# A nanobody on a helical surface of a Brevibacillus SLH domain-containing protein

The surface we are looking at is mostly helix, with loops at its edges. It belongs to an SLH domain-containing protein from Brevibacillus, and it mixes small and hydrophobic side chains with polar and charged ones. Our binder is a nanobody.

Target sequence: MGKYGDTALMTMKLVESQEASSPLEAWERASIHMFGAGTASQKKGCPKSAFFGLCEEGFVRGIEPGSYTTSVDNKAYALQAVEWLKKNPSLSPKPTQLWKALHIPKSHNNQMDVVLSLWNHGYIDR

Starting nanobody: EVQLVESGGGLVQAGGSLRLSCVASGIISDSNVMAWYRQPPGNERDWVATIIRRITIYADSVKGRFTVSRDNAKNTLYLQMNSLEPEDTATYYCWDMNNNIWGQGTLVTVSS

Computed backbone of the complex, before any changes:
């Protein structure tokens, strides 16, 4: 689990503690903490869109469904990963292994770090 | 246990349209991730489109021309292909990720 997985977990803690007023603020603060404000890593869209794609569909415990991202592709990748994990609950893939199992014809860009972090810490219902 | 059978392929002129069907022998639901892939002659299998619940995504080469949909009551996945180009010539395969099952494919030939 890399820094983007840690960003997702800190986002959840900020939401749970009510230290952030919204999930979007929580991600902003968490990513600034992990990467520094304004850096390319802090602003990277793929892991953020994977996180919020799950949130939009109500997959993340503690965050209401809604409109959080405009990325249809990264949302689809994250949802696809959750369905794979539900069908393979005894497996513990690494992010790159999970990405490969989905047969997505693009390079992995930390979307699975987010999904796996939330899955492994009980934030996604089985 | 689940089997997928594609149909609807054939010969069509450039600019034309085809609708492919993929019928599943078992129950599928919105939680099933279904996709279309294609294999051009002599090439590797390329992703075309995926449907997850109500969300659809497309390869750039087909976006705006192809539409994936499904009818869960009929256990059927569809691919509507419009404005076909010779480069769309391929064997088209249906995939159910949840069961990790591929269909046998249906050939689409687009002539100029």
């Amino acid at each position: 689990m890399g820094k983007y997985g840690d960003t997702a977990l800190m986002t959840m803690k900020l939401v749970e503690s009510q230290e952030a007023s919204s999930p979007l603020e929580a991600w902003e603060r968490a990513s600034i903490h992990m990467f520094g404000a304004g850096t390319a890593s802090q602003k990277k869209g793929c892991p953020k869109s994977a996180f919020f794609g799950l949130c939009e569909e109500g997959f993340v415990r503690g965050i209401e469904p809604g409109s959080y991202t405009t990325s249809v592709d990264n949302k689809a990748y994250a949802l696809q990963a959750v369905e794979w994990l539900k069908k393979n609950p005894s497996l513990s893939p690494k992010p790159t292994q999970l990405w490969k199992a989905l047969h997505i014809p693009k390079s992995h860009n930390n979307q699975m770090d987010v999904v796996l972090s939330l899955w492994n810490h009980g934030y996604i219902d089985r | 246990e689940v089997q997928l059978v594609e149909s609807g392929g054939g010969l069509v002129q450039a600019g034309g349209s085809l609708r492919l069907s993929c019928v599943a022998s078992g129950i599928i639901s919105d939680s099933n991730v279904m996709a279309w892939y294609r294999q051009p002659p002599g090439n590797e299998r390329d992703w075309v489109a995926t449907i997850i619940r109500r969300i659809t995504i497309y390869a750039d080469s087909v976006k705006g021309r192809f539409t994936v949909s499904r009818d869960n009551a009929k256990n059927t996945l569809y691919l509507q292909m419009n404005s076909l180009e010779p480069e769309d010539t391929a064997t088209y395969y249906c995939w159910d990720m949840n069961n990790n099952i591929w269909g046998q494919g249906t050939l689409v030939t687009v002539s100029s």

Numbering runs sequentially along each chain, without an antibody scheme. The nanobody's CDR2 covers target Glu57, Phe59 and the helical stretch from Val72 to Gln80. CDR1 and CDR3 meet target Gln80, Glu83 and Trp84, while CDR3 and the framework reach the loop carrying target His103 and Pro105.

All structures and binding effects here are calculated, and only experiments could confirm them. Each step makes one mutation in the nanobody and compares it with the baseline, the best design so far.

## 1. Position 57 in CDR2

We begin with p.Ile57Phe, and predicted affinity falls. The isoleucine rests against target Val72, Asp73, Ala76 and Tyr77. With phenylalanine, the complex cannot be modelled reliably, so we can only infer that a rigid ring suits this patch less well.

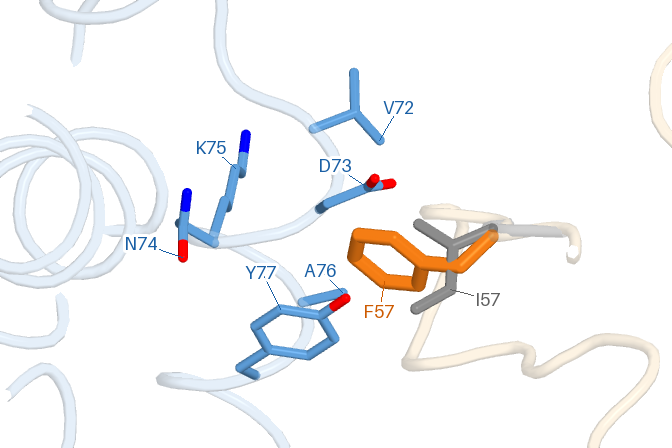
The p.Ile57Phe variant overlaid on the earlier pose near target Val72, Asp73, Ala76 and Tyr77, with the old side chain gray, the new one orange and target residues blue. The close-ups each come from a single predicted structure, whose polar contacts are dashed; only those that persist from model to model count as bonds in the text.

## 2. Position 52 in CDR2

With p.Ile52Thr, the design ranks far lower. Ile52 lies on target Ala76, Leu79 and Gln80, and the variant has no dependable pose. Threonine keeps the branching but brings a hydroxyl, probably unwelcome on this largely nonpolar spot.

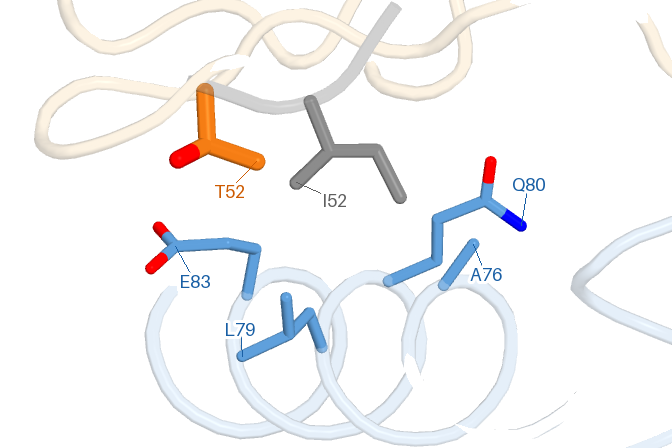
A close view of p.Ile52Thr with target Ala76, Leu79, Gln80 and Glu83.

## 3. Position 55 in CDR2

Next, p.Ile55Phe gives a much poorer predicted binder. Ile55 leans on target Lys75, whose long hydrocarbon stem can serve as a nonpolar surface. The ring may be too bulky here, though the variant's placement is too uncertain to tell.

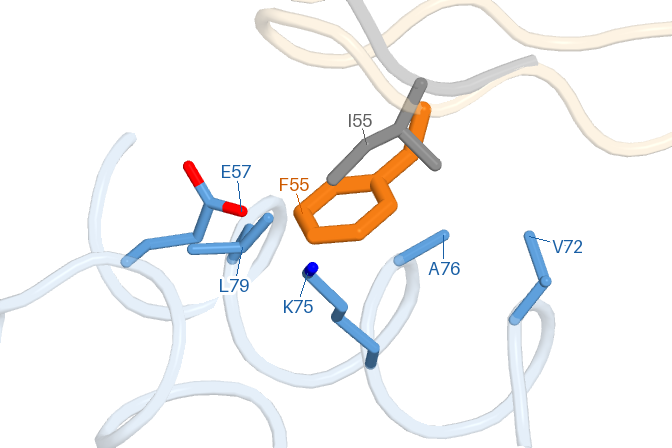
The p.Ile55Phe variant laid onto the earlier pose, beside target Glu57, Lys75 and Leu79.

## 4. Position 50 in CDR2

The mutation p.Thr50Asp scores far below the baseline. Thr50 only grazes target Gln80, and the aspartate variant finds no convincing pose. That light contact hardly explains the drop, but a charge partly shielded from water could be costly.

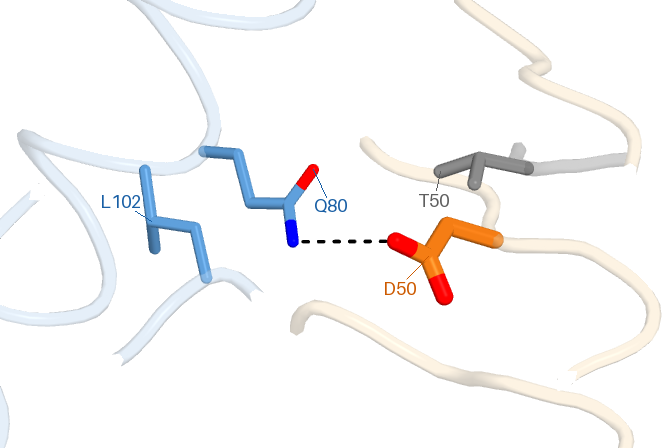
The site of p.Thr50Asp, with target Gln80 and Leu102.

## 5. Position 57 in CDR2

Predicted binding is sharply reduced by p.Ile57Tyr. We give up isoleucine's fit against target Val72, Asp73, Ala76 and Tyr77, and no trustworthy arrangement replaces it. Tyrosine and phenylalanine share a ring, which points to shape as the difficulty.

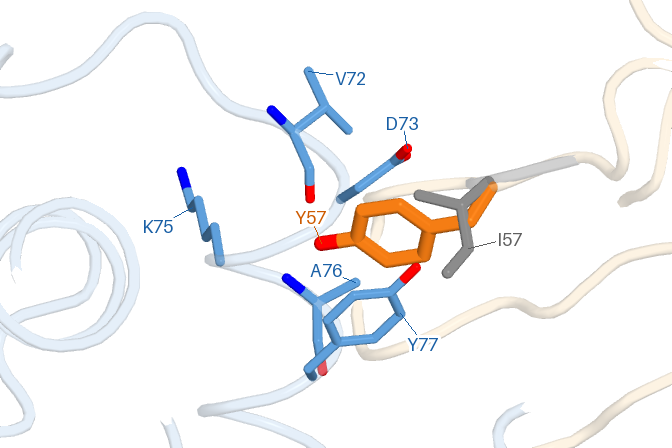
The p.Ile57Tyr variant superimposed on the earlier pose, near target Val72, Asp73, Ala76 and Tyr77.

## 6. Position 56 in CDR2

With p.Thr56Val, predicted binding is essentially unchanged, and we keep the baseline. Both side chains just brush target Val72. They are similar in shape, so the threonine hydroxyl seems to matter little.

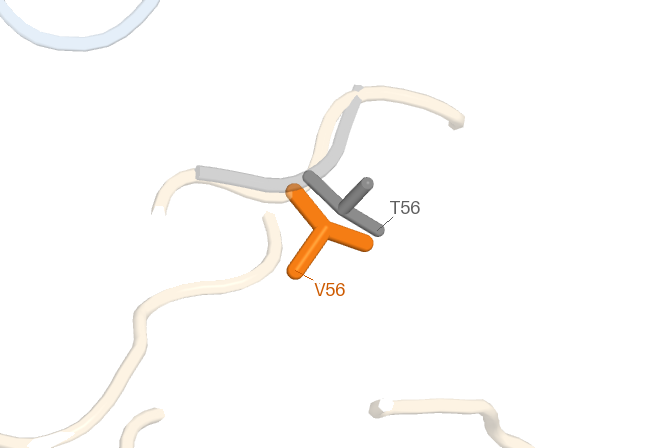
A close view of p.Thr56Val, with no target residue near enough to draw.

## 7. Position 55 in CDR2

For p.Ile55Thr, predicted affinity falls steeply. Isoleucine's contact with target Lys75 gives way to an unresolved binding pose. Both a smaller polar residue and a larger aromatic one have now fared badly, suggesting a need for a medium-sized aliphatic side chain.

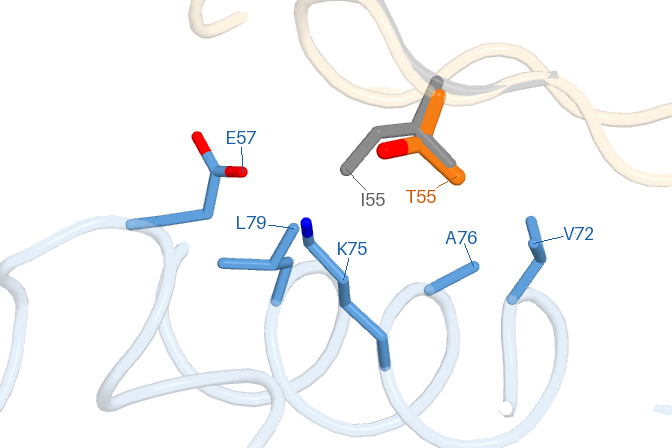
The p.Ile55Thr variant placed on the earlier pose, with target Glu57, Lys75 and Leu79.

## 8. Position 97 in CDR3

The p.Met97Arg variant ranks far lower. Methionine sits against target Gln80, Glu83 and Trp84. Arginine could in principle pair with that glutamate, but no reliable complex emerges; perhaps its long, charged side chain does not fit.

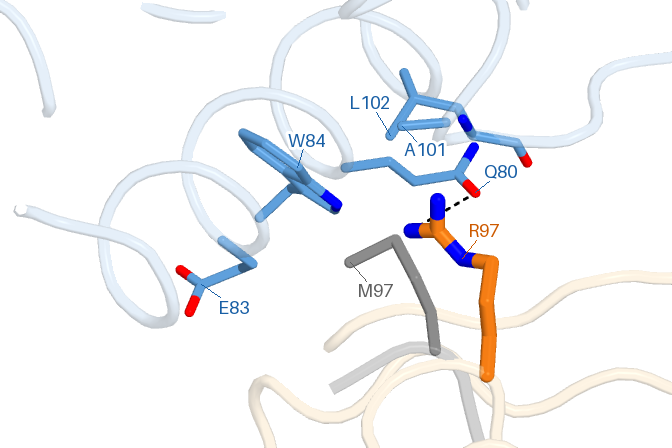
The site of p.Met97Arg, among target Gln80, Glu83, Trp84 and Leu102.

## 9. Position 97 in CDR3

With p.Met97Gln, predicted affinity rises substantially, and this becomes the baseline. Glutamine keeps methionine's contact with target Trp84, though not with Glu83, and now hydrogen-bonds to both the side chain and the backbone of target Gln80. It is neutral and about as long as methionine, so it plausibly fills the same space while satisfying polar partners.

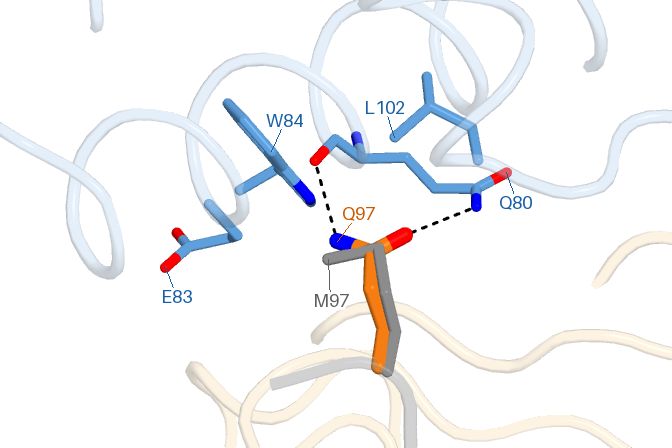
A close view of p.Met97Gln with target Gln80, Glu83, Trp84 and Leu102.

## 10. Position 57 in CDR2

On the Gln97 background, p.Ile57Phe scores far below the baseline. Isoleucine still lies across target Val72, Asp73, Ala76 and Tyr77, whereas the phenylalanine variant again lacks a credible pose. The new CDR3 hydrogen bonds apparently cannot compensate.

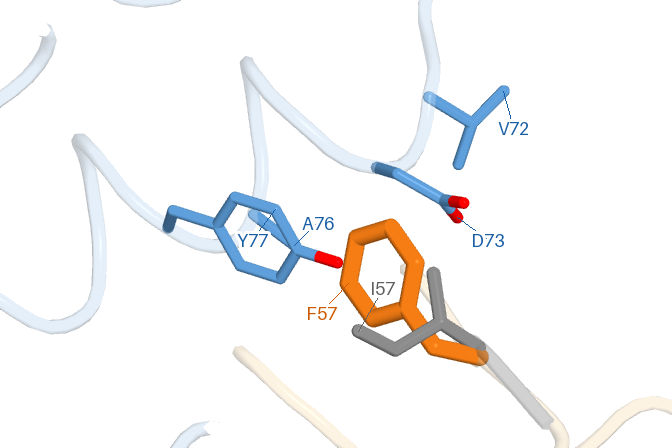
The p.Ile57Phe variant overlaid on the earlier pose, beside target Val72, Asp73, Ala76 and Tyr77.

## 11. Position 56 in CDR2

Introducing p.Thr56Gly makes a poorer predicted binder. Contact with target Val72 is marginal before and after, but nanobody Trp95 loses touch with target Leu102. Since valine is tolerated here, a branched side chain may steady CDR2 where glycine loosens it.

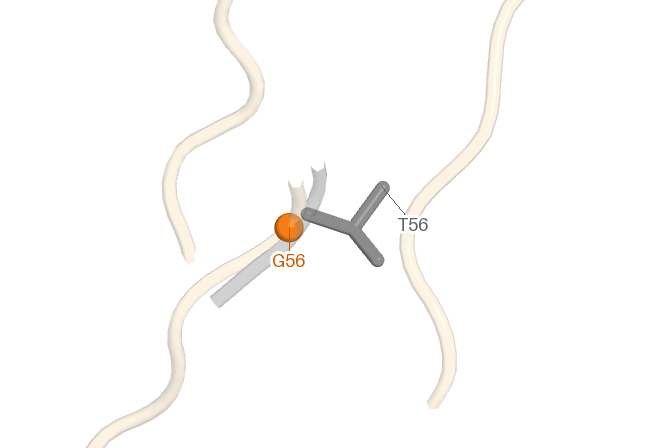
The site of p.Thr56Gly, where no target residue is close enough to appear.

## 12. Position 98 in CDR3

Predicted binding is reduced with p.Asn98Asp. Like asparagine, the aspartate touches target Lys87, and it forms no salt bridge. Elsewhere, nanobody Arg54 is no longer close to the like-charged target Lys75, which ought to help. The contacts leave the loss unexplained, although repulsion from target Glu83 is possible.

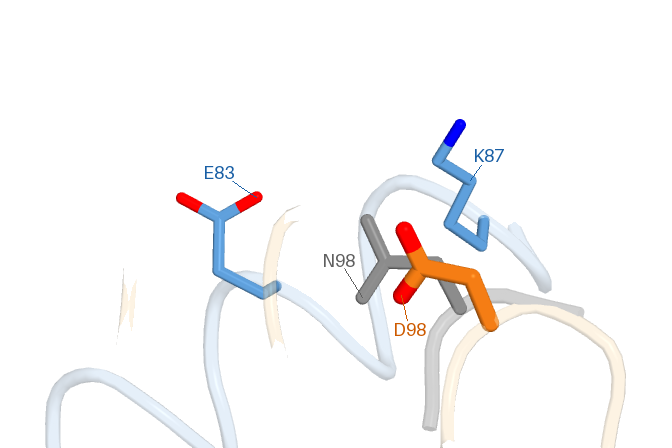
A close view of p.Asn98Asp with target Glu83 and Lys87.

## 13. Position 55 in CDR2

Now with Gln97 present, p.Ile55Phe ranks far lower. The ring reaches beyond target Lys75 to Glu57 and Leu79. Nanobody Ile52 gains contact with target Glu83, and nanobody Arg53 forms a salt bridge to it, while nanobody Asn98 leaves target Lys87. The ring seems to shift the binder into a less favorable fit, despite the added contacts.

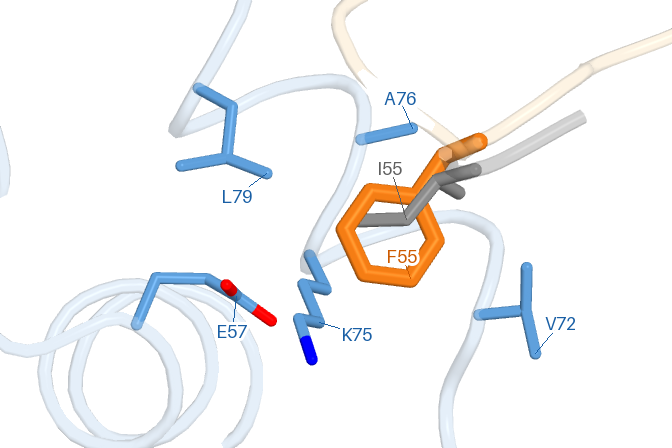
The site of p.Ile55Phe, with target Glu57, Val72, Lys75 and Leu79.

## 14. Position 100 in CDR3

The mutation p.Asn100Asp improves predicted binding, and we carry it forward with Gln97. Neither residue makes a lasting contact with the target. Nanobody Arg54 is again clear of target Lys75, but that also happens in step 12, with the opposite outcome. The contacts do not account for this gain.

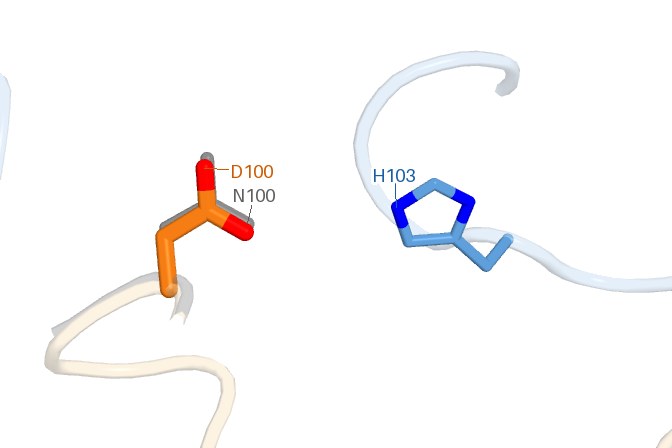
A close view of p.Asn100Asp with target His103.

## 15. Position 57 in CDR2

With Gln97 and Asp100 in place, p.Ile57Phe is a much poorer predicted binder. The ring keeps target Val72 and Ala76 but trades Asp73 and Tyr77 for Lys75 and Leu79.

The changes spread. Nanobody Ile52 picks up target Gln80, and nanobody Asp100 and Trp102 engage target His103, the aspartate through a hydrogen bond. Meanwhile, nanobody Val33 loses target Gln80, and nanobody Ile55 loses target Lys75. This suggests that the ring displaces its neighbors.

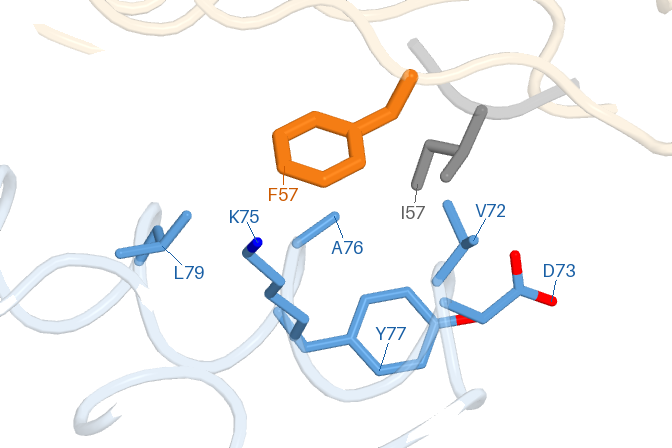
The site of p.Ile57Phe, among target Val72, Asp73, Lys75, Ala76, Tyr77 and Leu79.

## 16. Position 98 in CDR3

The p.Asn98Phe variant scores below the baseline. Phenylalanine meets target Lys87 just as asparagine does and gains no other partner. Taken with the aspartate result, this hints that a small, neutral amide suits this charged neighborhood.

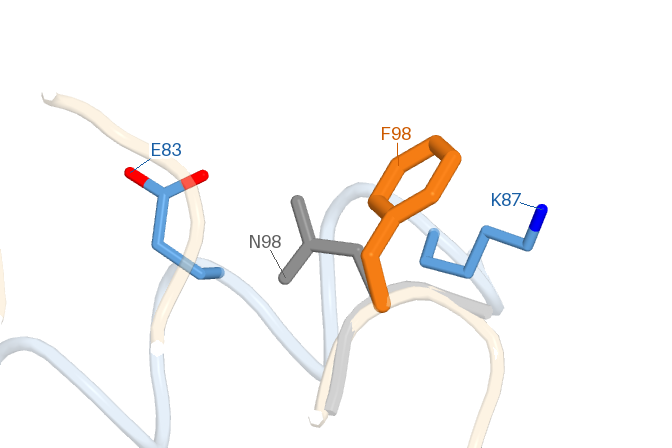
A close view of p.Asn98Phe with target Glu83 and Lys87.

## 17. Position 52 in CDR2

With p.Ile52Val, predicted affinity rises, and we have a new baseline. Here isoleucine contacts target Ala76 and Leu79; valine holds both and also reaches Gln80. Being one carbon smaller may let it settle closer to the helix. Threonine, of similar size, ranks far lower in step 2, so staying nonpolar probably matters.

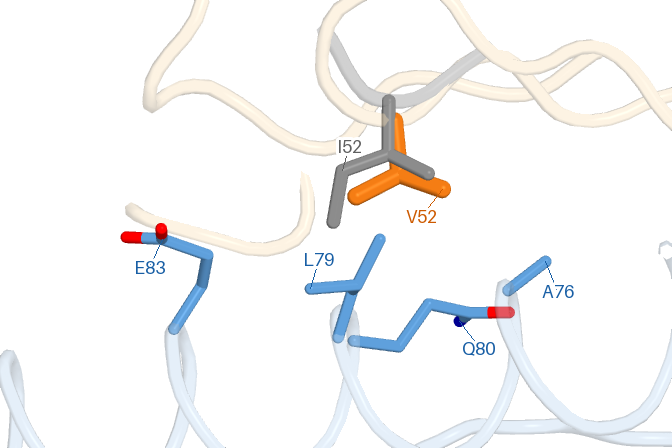
The site of p.Ile52Val, with target Ala76, Leu79, Gln80 and Glu83.

## What this target wants from a binder

The best design combines p.Ile52Val, p.Met97Gln and p.Asn100Asp. It ranks far above the starting nanobody, and its interface is modelled with confidence.

Final nanobody: EVQLVESGGGLVQAGGSLRLSCVASGIISDSNVMAWYRQPPGNERDWVATIVRRITIYADSVKGRFTVSRDNAKNTLYLQMNSLEPEDTATYYCWDQNNDIWGQGTLVTVSS

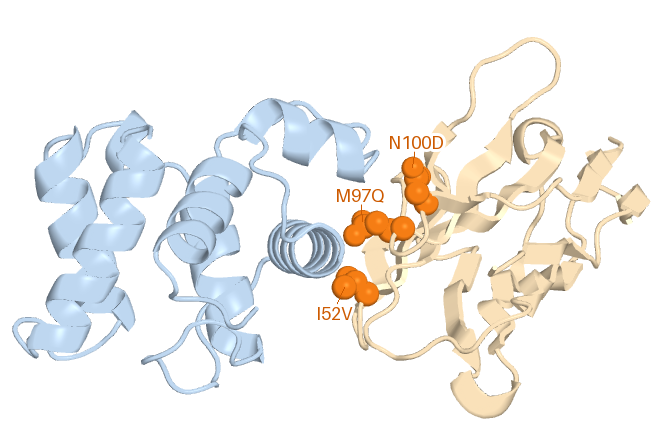
The whole final complex, with the target pale blue, the nanobody pale orange and the side chains that differ from the start as orange spheres.

The predictions favor compact, branched, nonpolar side chains along the target helix. In the nanobody, these are Val52 against target Ala76, Leu79 and Gln80, Ile55 against Lys75, and Ile57 against Val72, Asp73, Ala76 and Tyr77. In CDR3 they favor neutral amides: Gln97 to hydrogen-bond with target Gln80 beside Trp84, and Asn98 next to target Lys87. Aspartate is preferred at nanobody position 100, for reasons that remain unclear.

Other contacts persist but are untested. Nanobody Val33 meets target Gln80 and Glu83, Arg53 meets Phe59, Trp47 meets Pro105, Trp95 meets Leu102 and His103, and Tyr37 hydrogen-bonds to the His103 backbone.

On the nanobody, the predictions argue against aromatic rings at 55, 57 and 98, threonine at 52 and 55, glycine at 56, aspartate at 50 and 98, and arginine at 97. Overall, they favor side chains that match this surface in size and polarity over bulkier ones that simply touch more of it.